# Substitutions in an antibody against a WXG100 protein

The target, a WXG100 family type VII secretion protein from Actinomycetota: MCAPPFHRHTVAMQGGCHVLHAVMVISANLVNTTNLLDGAIADLERSIARSGWAGPARIAYDDVATEFRSRLIALVTRAQSLG

The starting antibody Fv: VH: EVQLQESGPSLVKPSQTLSLTCSVTGDSVTRFYLSWIRKFPGNKLEYMGYIFLLGETYYHPSLKSRISITRDTSKNQYYLQLNSVTTEDTATYYCARGGGYYWGQGTSVTVSS VL: DIVLTQSPATLSVTPGDSVSLSCRASQSVTKSLHWYQQKSHESPRLLIKYASVLQSGIPSRFSGSGSGTDFTLSINSVETEDFGMYFCQQTYLLPYTFGGGTKLEIK

Folding the sequences together gives this model.
């Protein structure tokens, strides 16, 4: 949808196009970060399962990690809806 | 061990508001965000939304105009309110820890005249 | 929305058989795919997180594999307590979605 700035008669459209580009770059960076985090979480979860770690501290880790990741997903979803 | 228990009416008339409560009991409470999920007849599951520890909510887009998820931390309870129900809202309703880590028992709700 | 397609819809087996249940996503969900079991008159129980991480208290005859769009739940030597519904769920993007389920039933 964003064309390169070839026509100068649409300054407001050029401004909106630059904002859309920035949102797409931020969204891609957020997706890449979430994908890396998913990989790290999967590896960490595997290690934790093999160790047999359990109890209140493990439960607290699960809760914190789950909400943190869910907040990142909410940001990605919001950013993508702008694009 | 933390336990989740849904409660509320089993029968609601069309156009009314469905109100459900999720009660949390156990030694370790309320360090997790809470989701609402429903299971339709025919085993279709729908993720309805959540409420985070700081109170921020998410609602499924198809429900966004009708749904409210709230909580009362002094009572260790979470609430689901669904306005203007139709027979298509007939389902078993679950509250769940996080995105689905641990589910309550579920409560069956029929929407019928 | 990300669609999860589970197959087969019904799987009839004799105890002792080994089985595989499929979940396919309409786009990549990386490893953010989880498996649940729901027996008659019970709530869903988490079996496997992140495609392959077996949860505490789940028998080792259960395993999961896959990444991206194609995922498998395997049960080595099905036992009578394993009959019921199995659902996959993705938590890669909102709205989170579930597959339609596979019913594992006695032959």
């Amino acid at each position: 949808m964003c064309a390169p700035p070839f026509h100068r008669h649409t300054v407001a459209m050029q401004g909106g196009c630059h904002v859309l580009h920035a949102v797409m770059v931020i969204s891609a960076n957020l997706v890449n970060t979430t994908n890396l985090l998913d990989g790290a979480i999967a590896d960490l979860e595997r290690s934790i399962a093999r160790s047999g770690w359990a109890g209140p501290a493990r439960i607290a880790y699960d809760d914190v990690a789950t909400e943190f990741r869910s907040r990142l997903i909410a940001l990605v979803t919001r950013a993508q809806s702008l694009g | 061990e933390v336990q989740l228990q849904e409660s509320g009416p089993s029968l609601v008339k069309p156009s009314q508001t469905l109100s459900l409560t999720c009660s949390v009991t156990g030694d370790s409470v309320t360090r997790f965000y809470l989701s609402w999920i429903r299971k339709f007849p025919g085993n279709k599951l729908e993720y309805m939304g959540y409420i985070f520890l700081l109170g921020e909510t998410y609602y499924h887009p198809s429900l966004k105009s009708r749904i409210s998820i709230t909580r009362d931390t002094s009572k260790n309870q979470y609430y689901l309110q669904l306005n203007s129900v139709t027979t298509e809202d007939t389902a078993t309703y679950y509250c769940a820890r996080g995105g689905g880590y641990y589910w309550g028992q579920g409560t069956s709700v029929t929407v019928s005249s | 929305d990300i669609v999860l397609t589970q197959s087969p819809a019904t799987l009839s087996v004799t105890p002792g058989d080994s089985v595989s249940l499929s979940c396919r996503a309409s786009q990549s969900v990386t490893k953010s795919l989880h498996w649940y079991q729901q027996k008659s008159h019970e709530s869903p129980r988490l079996l496997i997180k992140y495609a392959s991480v077996l949860q505490s208290g789940i028998p080792s005859r259960f395993s999961g594999s896959g990444s991206g769009t194609d995922f498998t739940l395997s049960i080595n030597s099905v036992e009578t307590e394993d009959f019921g519904m199995y659902f996959c769920q993705q938590t890669y993007l909102l709205p989170y979605t579930f597959g339609g389920g596979t019913k594992l039933e006695i032959k």

The site is almost entirely helical. The heavy chain meets target D63, T66, E67, S70 and R71, while the light chain covers target N35 through R46 and reaches R69 and I73 through T77. Numbering is sequential along each chain.

All structures and binding outcomes here are computed, not measured. Each variant is built on the reference, the best design so far, and compared with it.

## Heavy-chain Y33→K/L53→N/R97→Y and light-chain Y92→H

Heavy-chain Y33 lies against target T66, E67 and S70, L53 against E67, and R97 pairs with D63. Light-chain Y92 hydrogen-bonds to target N35. If we swap in this variant, does the predicted hold change?

Yes, it weakens sharply, and no reliable pose emerges. Losing a ring and a salt bridge together may be too much, but no single substitution can be blamed.

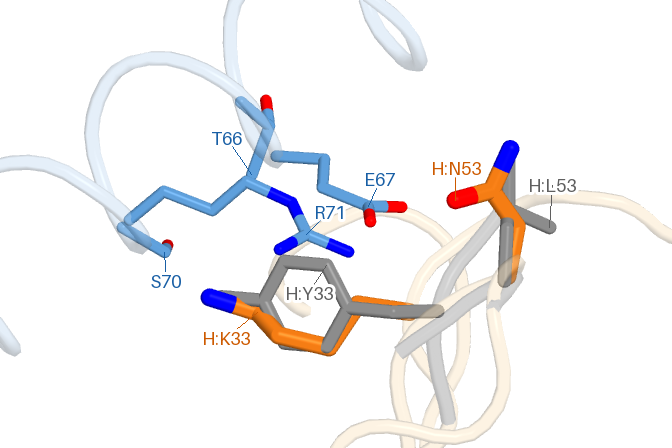
Heavy-chain Y33→K/L53→N overlaid near target T66, E67, S70 and R71, with old side chains gray, new ones orange and target residues blue. Each close-up shows one of several predicted models, with close polar atoms joined by dashes; the discussion ignores those that don't recur across predictions.

## Heavy-chain F32→H/Y101→N

F32 rests on target D63, and Y101 grazes target D62. Is predicted binding better or worse with these substitutions?

Better, and this variant becomes the reference. H32 only brushes D63, but N101 packs and hydrogen-bonds with D62, and the heavy-chain G98 backbone gains a hydrogen bond to D63. Smaller polar side chains may let the loops settle against this acidic patch, though their separate effects are unknown.

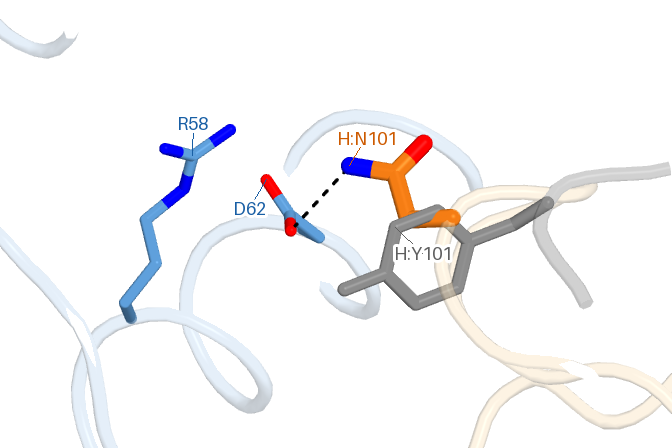
Heavy-chain Y101→N beside target R58 and D62.

## Heavy-chain Y102→N and light-chain Y92→F

Heavy-chain Y102 packs against target I59, while light-chain Y92 now only skims target V31 and I73. Should this pair be a priority to make?

No, predicted binding falls steeply, and the placement becomes uncertain. Asparagine probably covers the nonpolar I59 poorly, although the hydroxyl lost from Y92 could also matter.

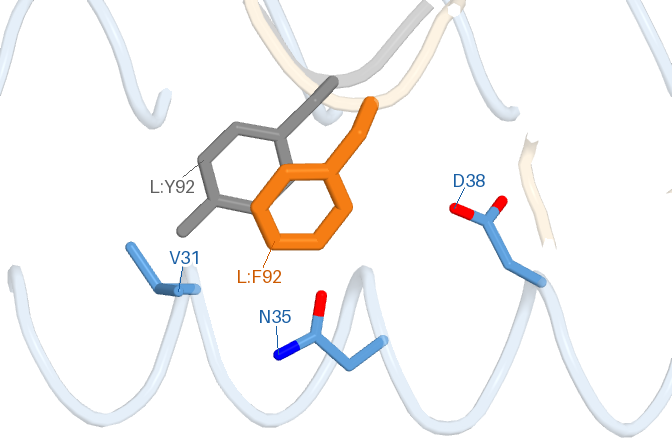
Light-chain Y92→F near target V31, N35 and D38.

## Heavy-chain Y33→E and light-chain V53→D

Heavy-chain Y33 spans target D63, T66, E67 and S70, hydrogen-bonding to the last. Light-chain V53 touches target A42, E45 and R46. Does the modelled grip change with these substitutions?

Yes, it is far weaker. The antibody adopts a different pose, with E33 pairing with target R46 and D53 with target R69. Both new acids would have faced acidic residues in the original pose, which may explain the move.

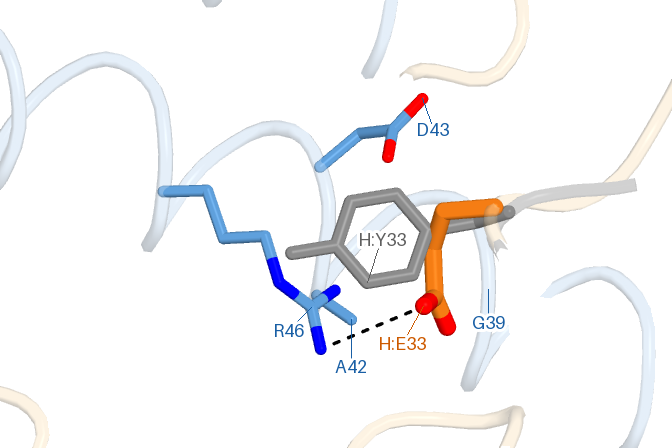
Heavy-chain Y33→E overlaid near target G39, A42, D43 and R46.

## Heavy-chain Y102→G

Y102, in CDR-H3, leans on target I59. Does glycine leave predicted binding better or worse than the reference?

Much worse. G102 makes no lasting contact, and although heavy-chain N101 gains a hydrogen bond to target T66, the G98 backbone loses its bonds to target D63 and T66. The ring probably both covers I59 and steadies the loop.

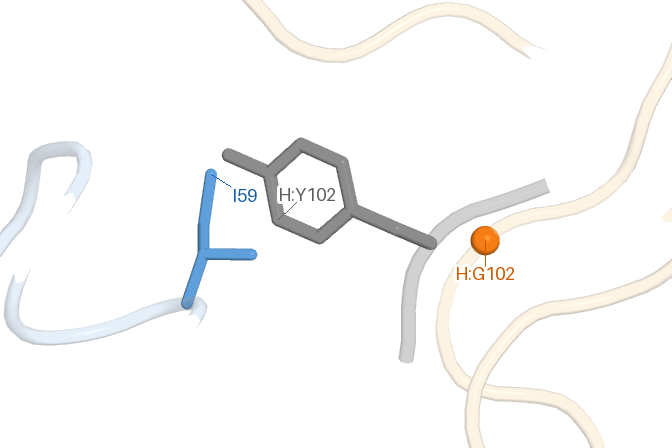
Heavy-chain Y102→G beside target I59.

## Heavy-chain Y33→R

Y33 lies along the target helix from D63 to S70. Does arginine here deserve priority?

No, predicted binding drops greatly, with no dependable pose. A positive charge looks well suited to target D63 and E67, but a flexible side chain apparently cannot replace the ring's broad packing.

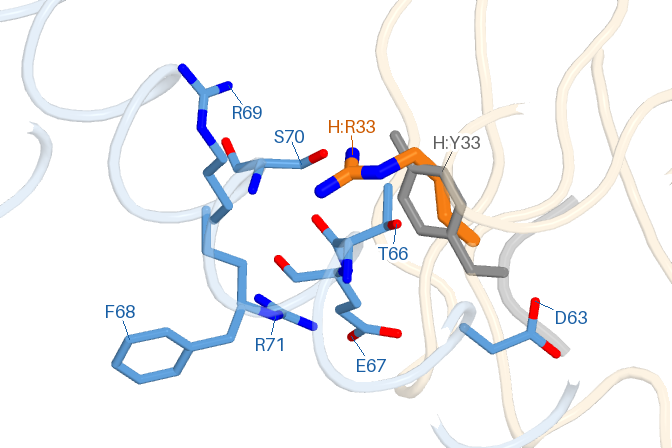
Heavy-chain Y33→R overlaid near target D63, T66, E67, R69, S70 and R71.

## Light-chain S32→K/L93→Y

S32 hydrogen-bonds to target D38 and R69, and L93 rests on target T77. With this variant, is the antibody expected to hold on any differently?

Yes, far less well, and its position is unresolved. Lysine may crowd the serine's space and repel R69, though the larger residue at 93 could share the blame.

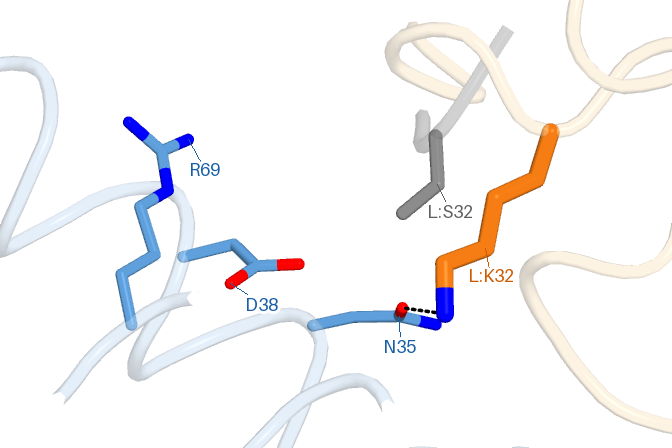
Light-chain S32→K near target N35, D38 and R69.

## Heavy-chain G98→K

G98 hydrogen-bonds through its backbone to target D63 and T66. Is lysine better or worse for predicted binding?

Far worse, and no convincing complex forms. Glycine lets a backbone approach closely and take unusual angles, so a long side chain probably obstructs this fit despite the attractive acids nearby.

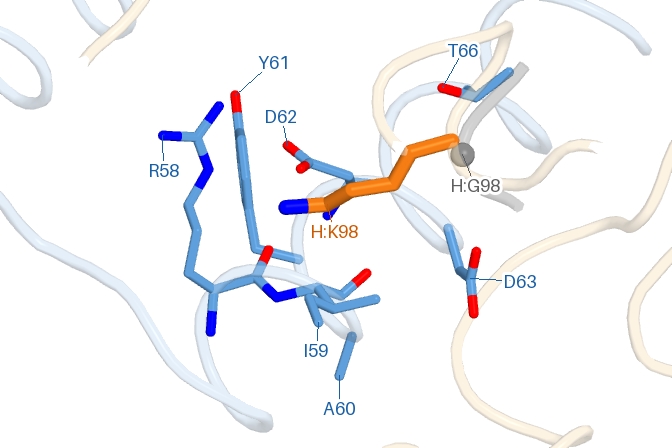
Heavy-chain G98→K overlaid near target I59, D62, D63 and T66.

## Light-chain S32→Y/T91→V

Both original residues hydrogen-bond to target R69, and S32 also bonds to target D38. Should this variant be high on the list to make?

No, modelled binding declines sharply, leaving no trustworthy pose. Tyrosine may be too large here, and valine removes a polar partner for R69. Either could be responsible.

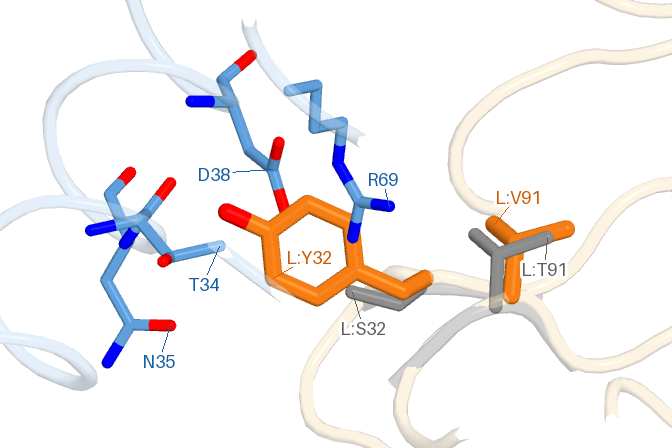
Light-chain S32→Y/T91→V overlaid near target T34, N35, D38 and R69.

## Light-chain Y92→R

Y92 makes only glancing contact with target V31 and I73. Does arginine alter the predicted hold?

Yes, it improves, and the variant becomes the reference. R92 hydrogen-bonds to target T34, and light-chain Y50 gains packing on target A42. A long polar side chain seems to reach a partner that the ring leaves unused.

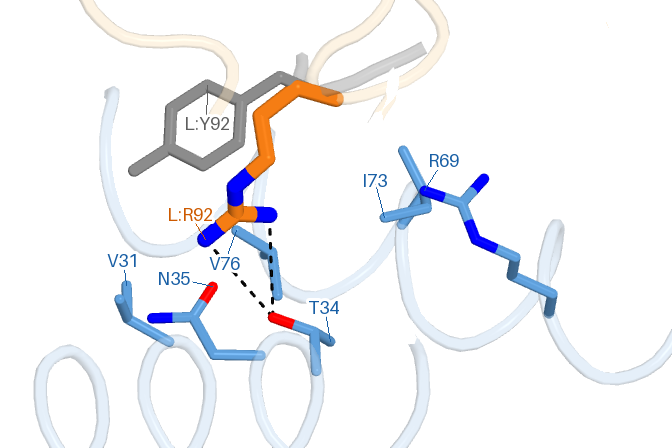
Light-chain Y92→R among target V31, T34, N35, R69, I73 and V76.

## Heavy-chain F52→I

F52 packs against target E67, S70 and R71. Does isoleucine leave predicted binding better or worse?

Worse, so the reference stands. I52 keeps E67 and R71 but loses S70. A few contacts form elsewhere, while heavy-chain Y33 loses its packing on target D63 and L53 its packing on E67. The smaller side chain may support its neighbors less well in this setting.

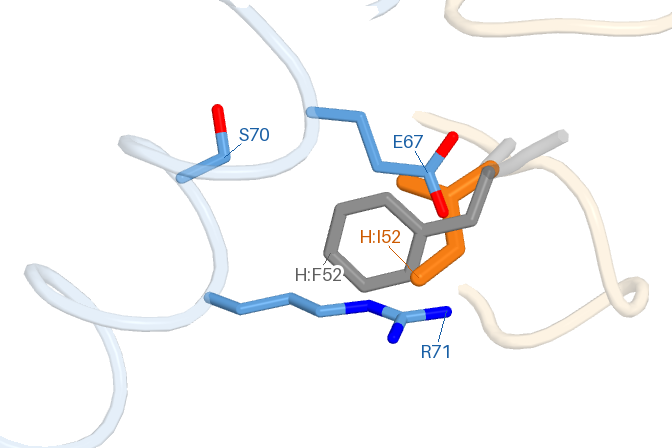
Heavy-chain F52→I beside target E67, S70 and R71.

## Heavy-chain E56→R/G98→N/N101→K and light-chain S32→K

Heavy-chain E56 pairs with target R71, G98 bonds to D63 and T66, and N101 now just brushes D62. Light-chain S32 bonds to target D38 and R69. Is this combination worth prioritizing?

No, expected binding plunges, and the antibody finds no clear position. The variant puts positive charges near target R71 and R69 and replaces the close-fitting glycine, giving several plausible causes.

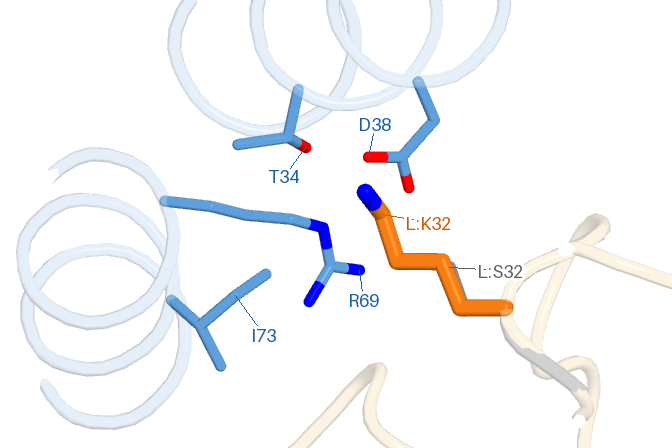
Light-chain S32→K overlaid near target T34, D38, R69 and I73.

## Heavy-chain R97→F and light-chain Y50→W

Heavy-chain R97 forms a salt bridge with target D63. Light-chain Y50 nestles among target D38, I41, A42 and R69, hydrogen-bonding to R69. Do the substitutions change the computed grip?

Yes, it is much poorer, with no credible pose. Phenylalanine cannot pair with an acid, and tryptophan is bulkier than tyrosine and lacks its hydroxyl. Their effects cannot be separated.

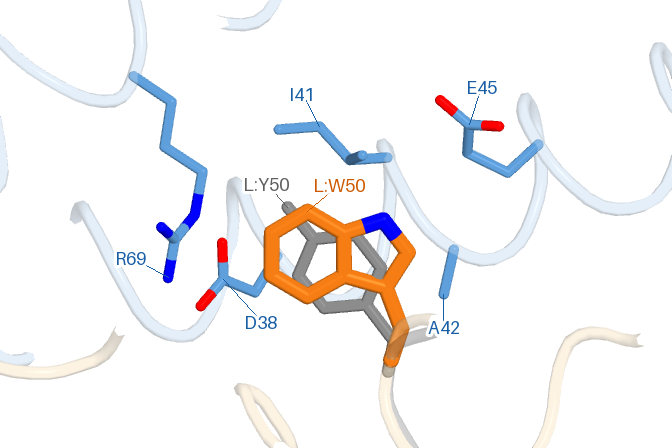
Light-chain Y50→W overlaid near target D38, I41, A42, E45 and R69.

## Light-chain V53→H/Q55→G

V53 sits against target A42, E45 and R46, while Q55 lightly touches target E45, A49 and R58. Is predicted binding better or worse after the exchange?

Far worse, and the pose is undetermined. Histidine may fit poorly in valine's compact space, or glycine may loosen CDR-L2.

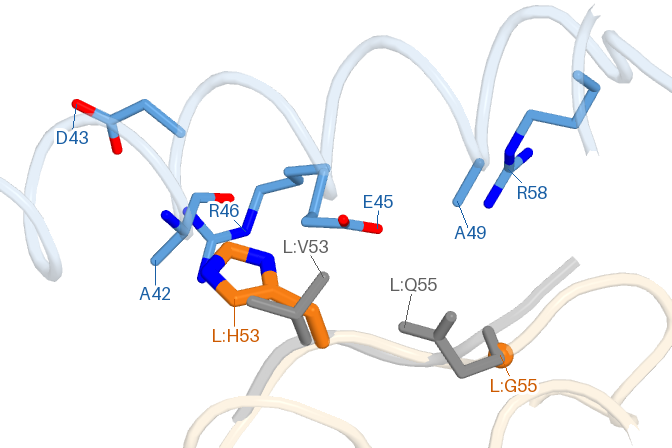
Light-chain V53→H/Q55→G overlaid near target A42, D43, E45, R46, A49 and R58.

## Heavy-chain F52→I and light-chain K31→I/S32→A/T91→D

Heavy-chain F52 covers target E67, S70 and R71. Light-chain K31 has no stable contact, S32 bonds to target D38 and R69, and T91 bonds to R69. Should this variant get priority?

Yes, predicted binding rises, making it the new reference. D91 keeps the backbone hydrogen bond to R69 and adds a salt bridge, I31 packs on D38, and A32 only grazes both target residues. I52 again loses S70, and the heavy-chain Y33 bond to S70 and E56 salt bridge to R71 disappear.

Since F52→I alone is unfavorable, the light-chain substitutions probably supply the gain. The new charge pair is a plausible source, but it is not tested alone.

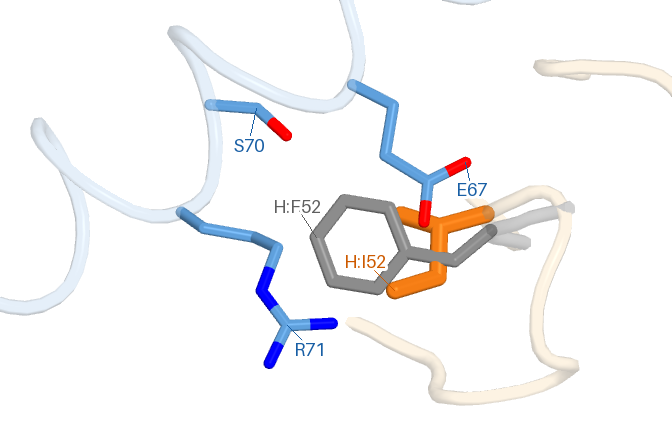
Heavy-chain F52→I with target E67, S70 and R71.

## Heavy-chain Y33→K/Y102→S

Y33 packs on target D63, T66, E67 and S70. Y102 contacts target I59 and D62, hydrogen-bonding to D62. Would this variant be predicted to hold on differently?

Yes, much more weakly, and no pose is well supported. Both rings are gone, and the result agrees with the earlier single substitutions at these positions.

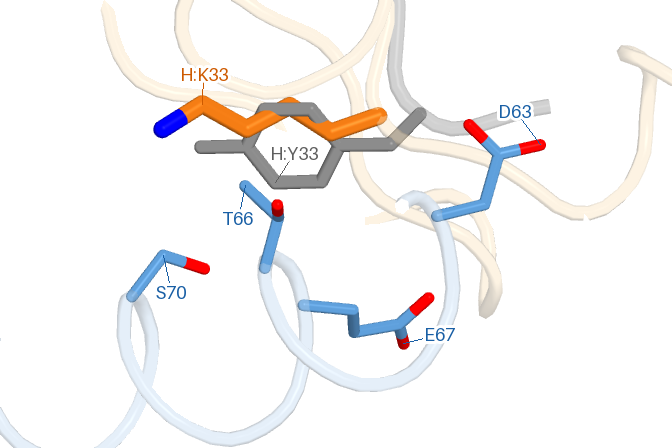
Heavy-chain Y33→K overlaid near target D63, T66, E67 and S70.

## The resulting design

The best design carries heavy-chain F32→H/F52→I/Y101→N and light-chain K31→I/S32→A/T91→D/Y92→R. Its interface is confidently modelled, and its predicted binding is far better than that of the starting antibody.

Its sequence: VH: EVQLQESGPSLVKPSQTLSLTCSVTGDSVTRHYLSWIRKFPGNKLEYMGYIILLGETYYHPSLKSRISITRDTSKNQYYLQLNSVTTEDTATYYCARGGGNYWGQGTSVTVSS VL: DIVLTQSPATLSVTPGDSVSLSCRASQSVTIALHWYQQKSHESPRLLIKYASVLQSGIPSRFSGSGSGTDFTLSINSVETEDFGMYFCQQDRLLPYTFGGGTKLEIK

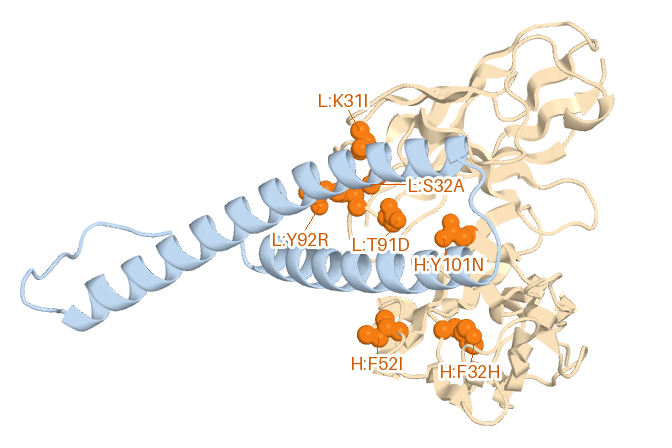
The whole final complex, with the target pale blue, the antibody pale orange and the substituted side chains as orange spheres.

## What this target wants from a binder

Along target I59 through S70, the predictions favor tyrosines at heavy-chain 33 and 102 and glycine at 98, the three positions where single substitutions cost most. Heavy-chain R97 pairs with target D63 in the best design, and the small polar N101 sits against D62.

Around target D38 and R69, they favor a small residue at light-chain 32, aspartate at 91 and tyrosine at 50, with a compact valine at 53 against target A42, E45 and R46. These preferences come from combined substitutions and are less certain. Arginine at light-chain 92 helps on its own, although its bond to target T34 is not evident in the final model.

The predictions discourage replacing the two heavy-chain tyrosines with charged or small residues, putting a side chain at heavy-chain 98, or enlarging light-chain 32. On this surface, a complementary charge seems useful only where it preserves the close fit.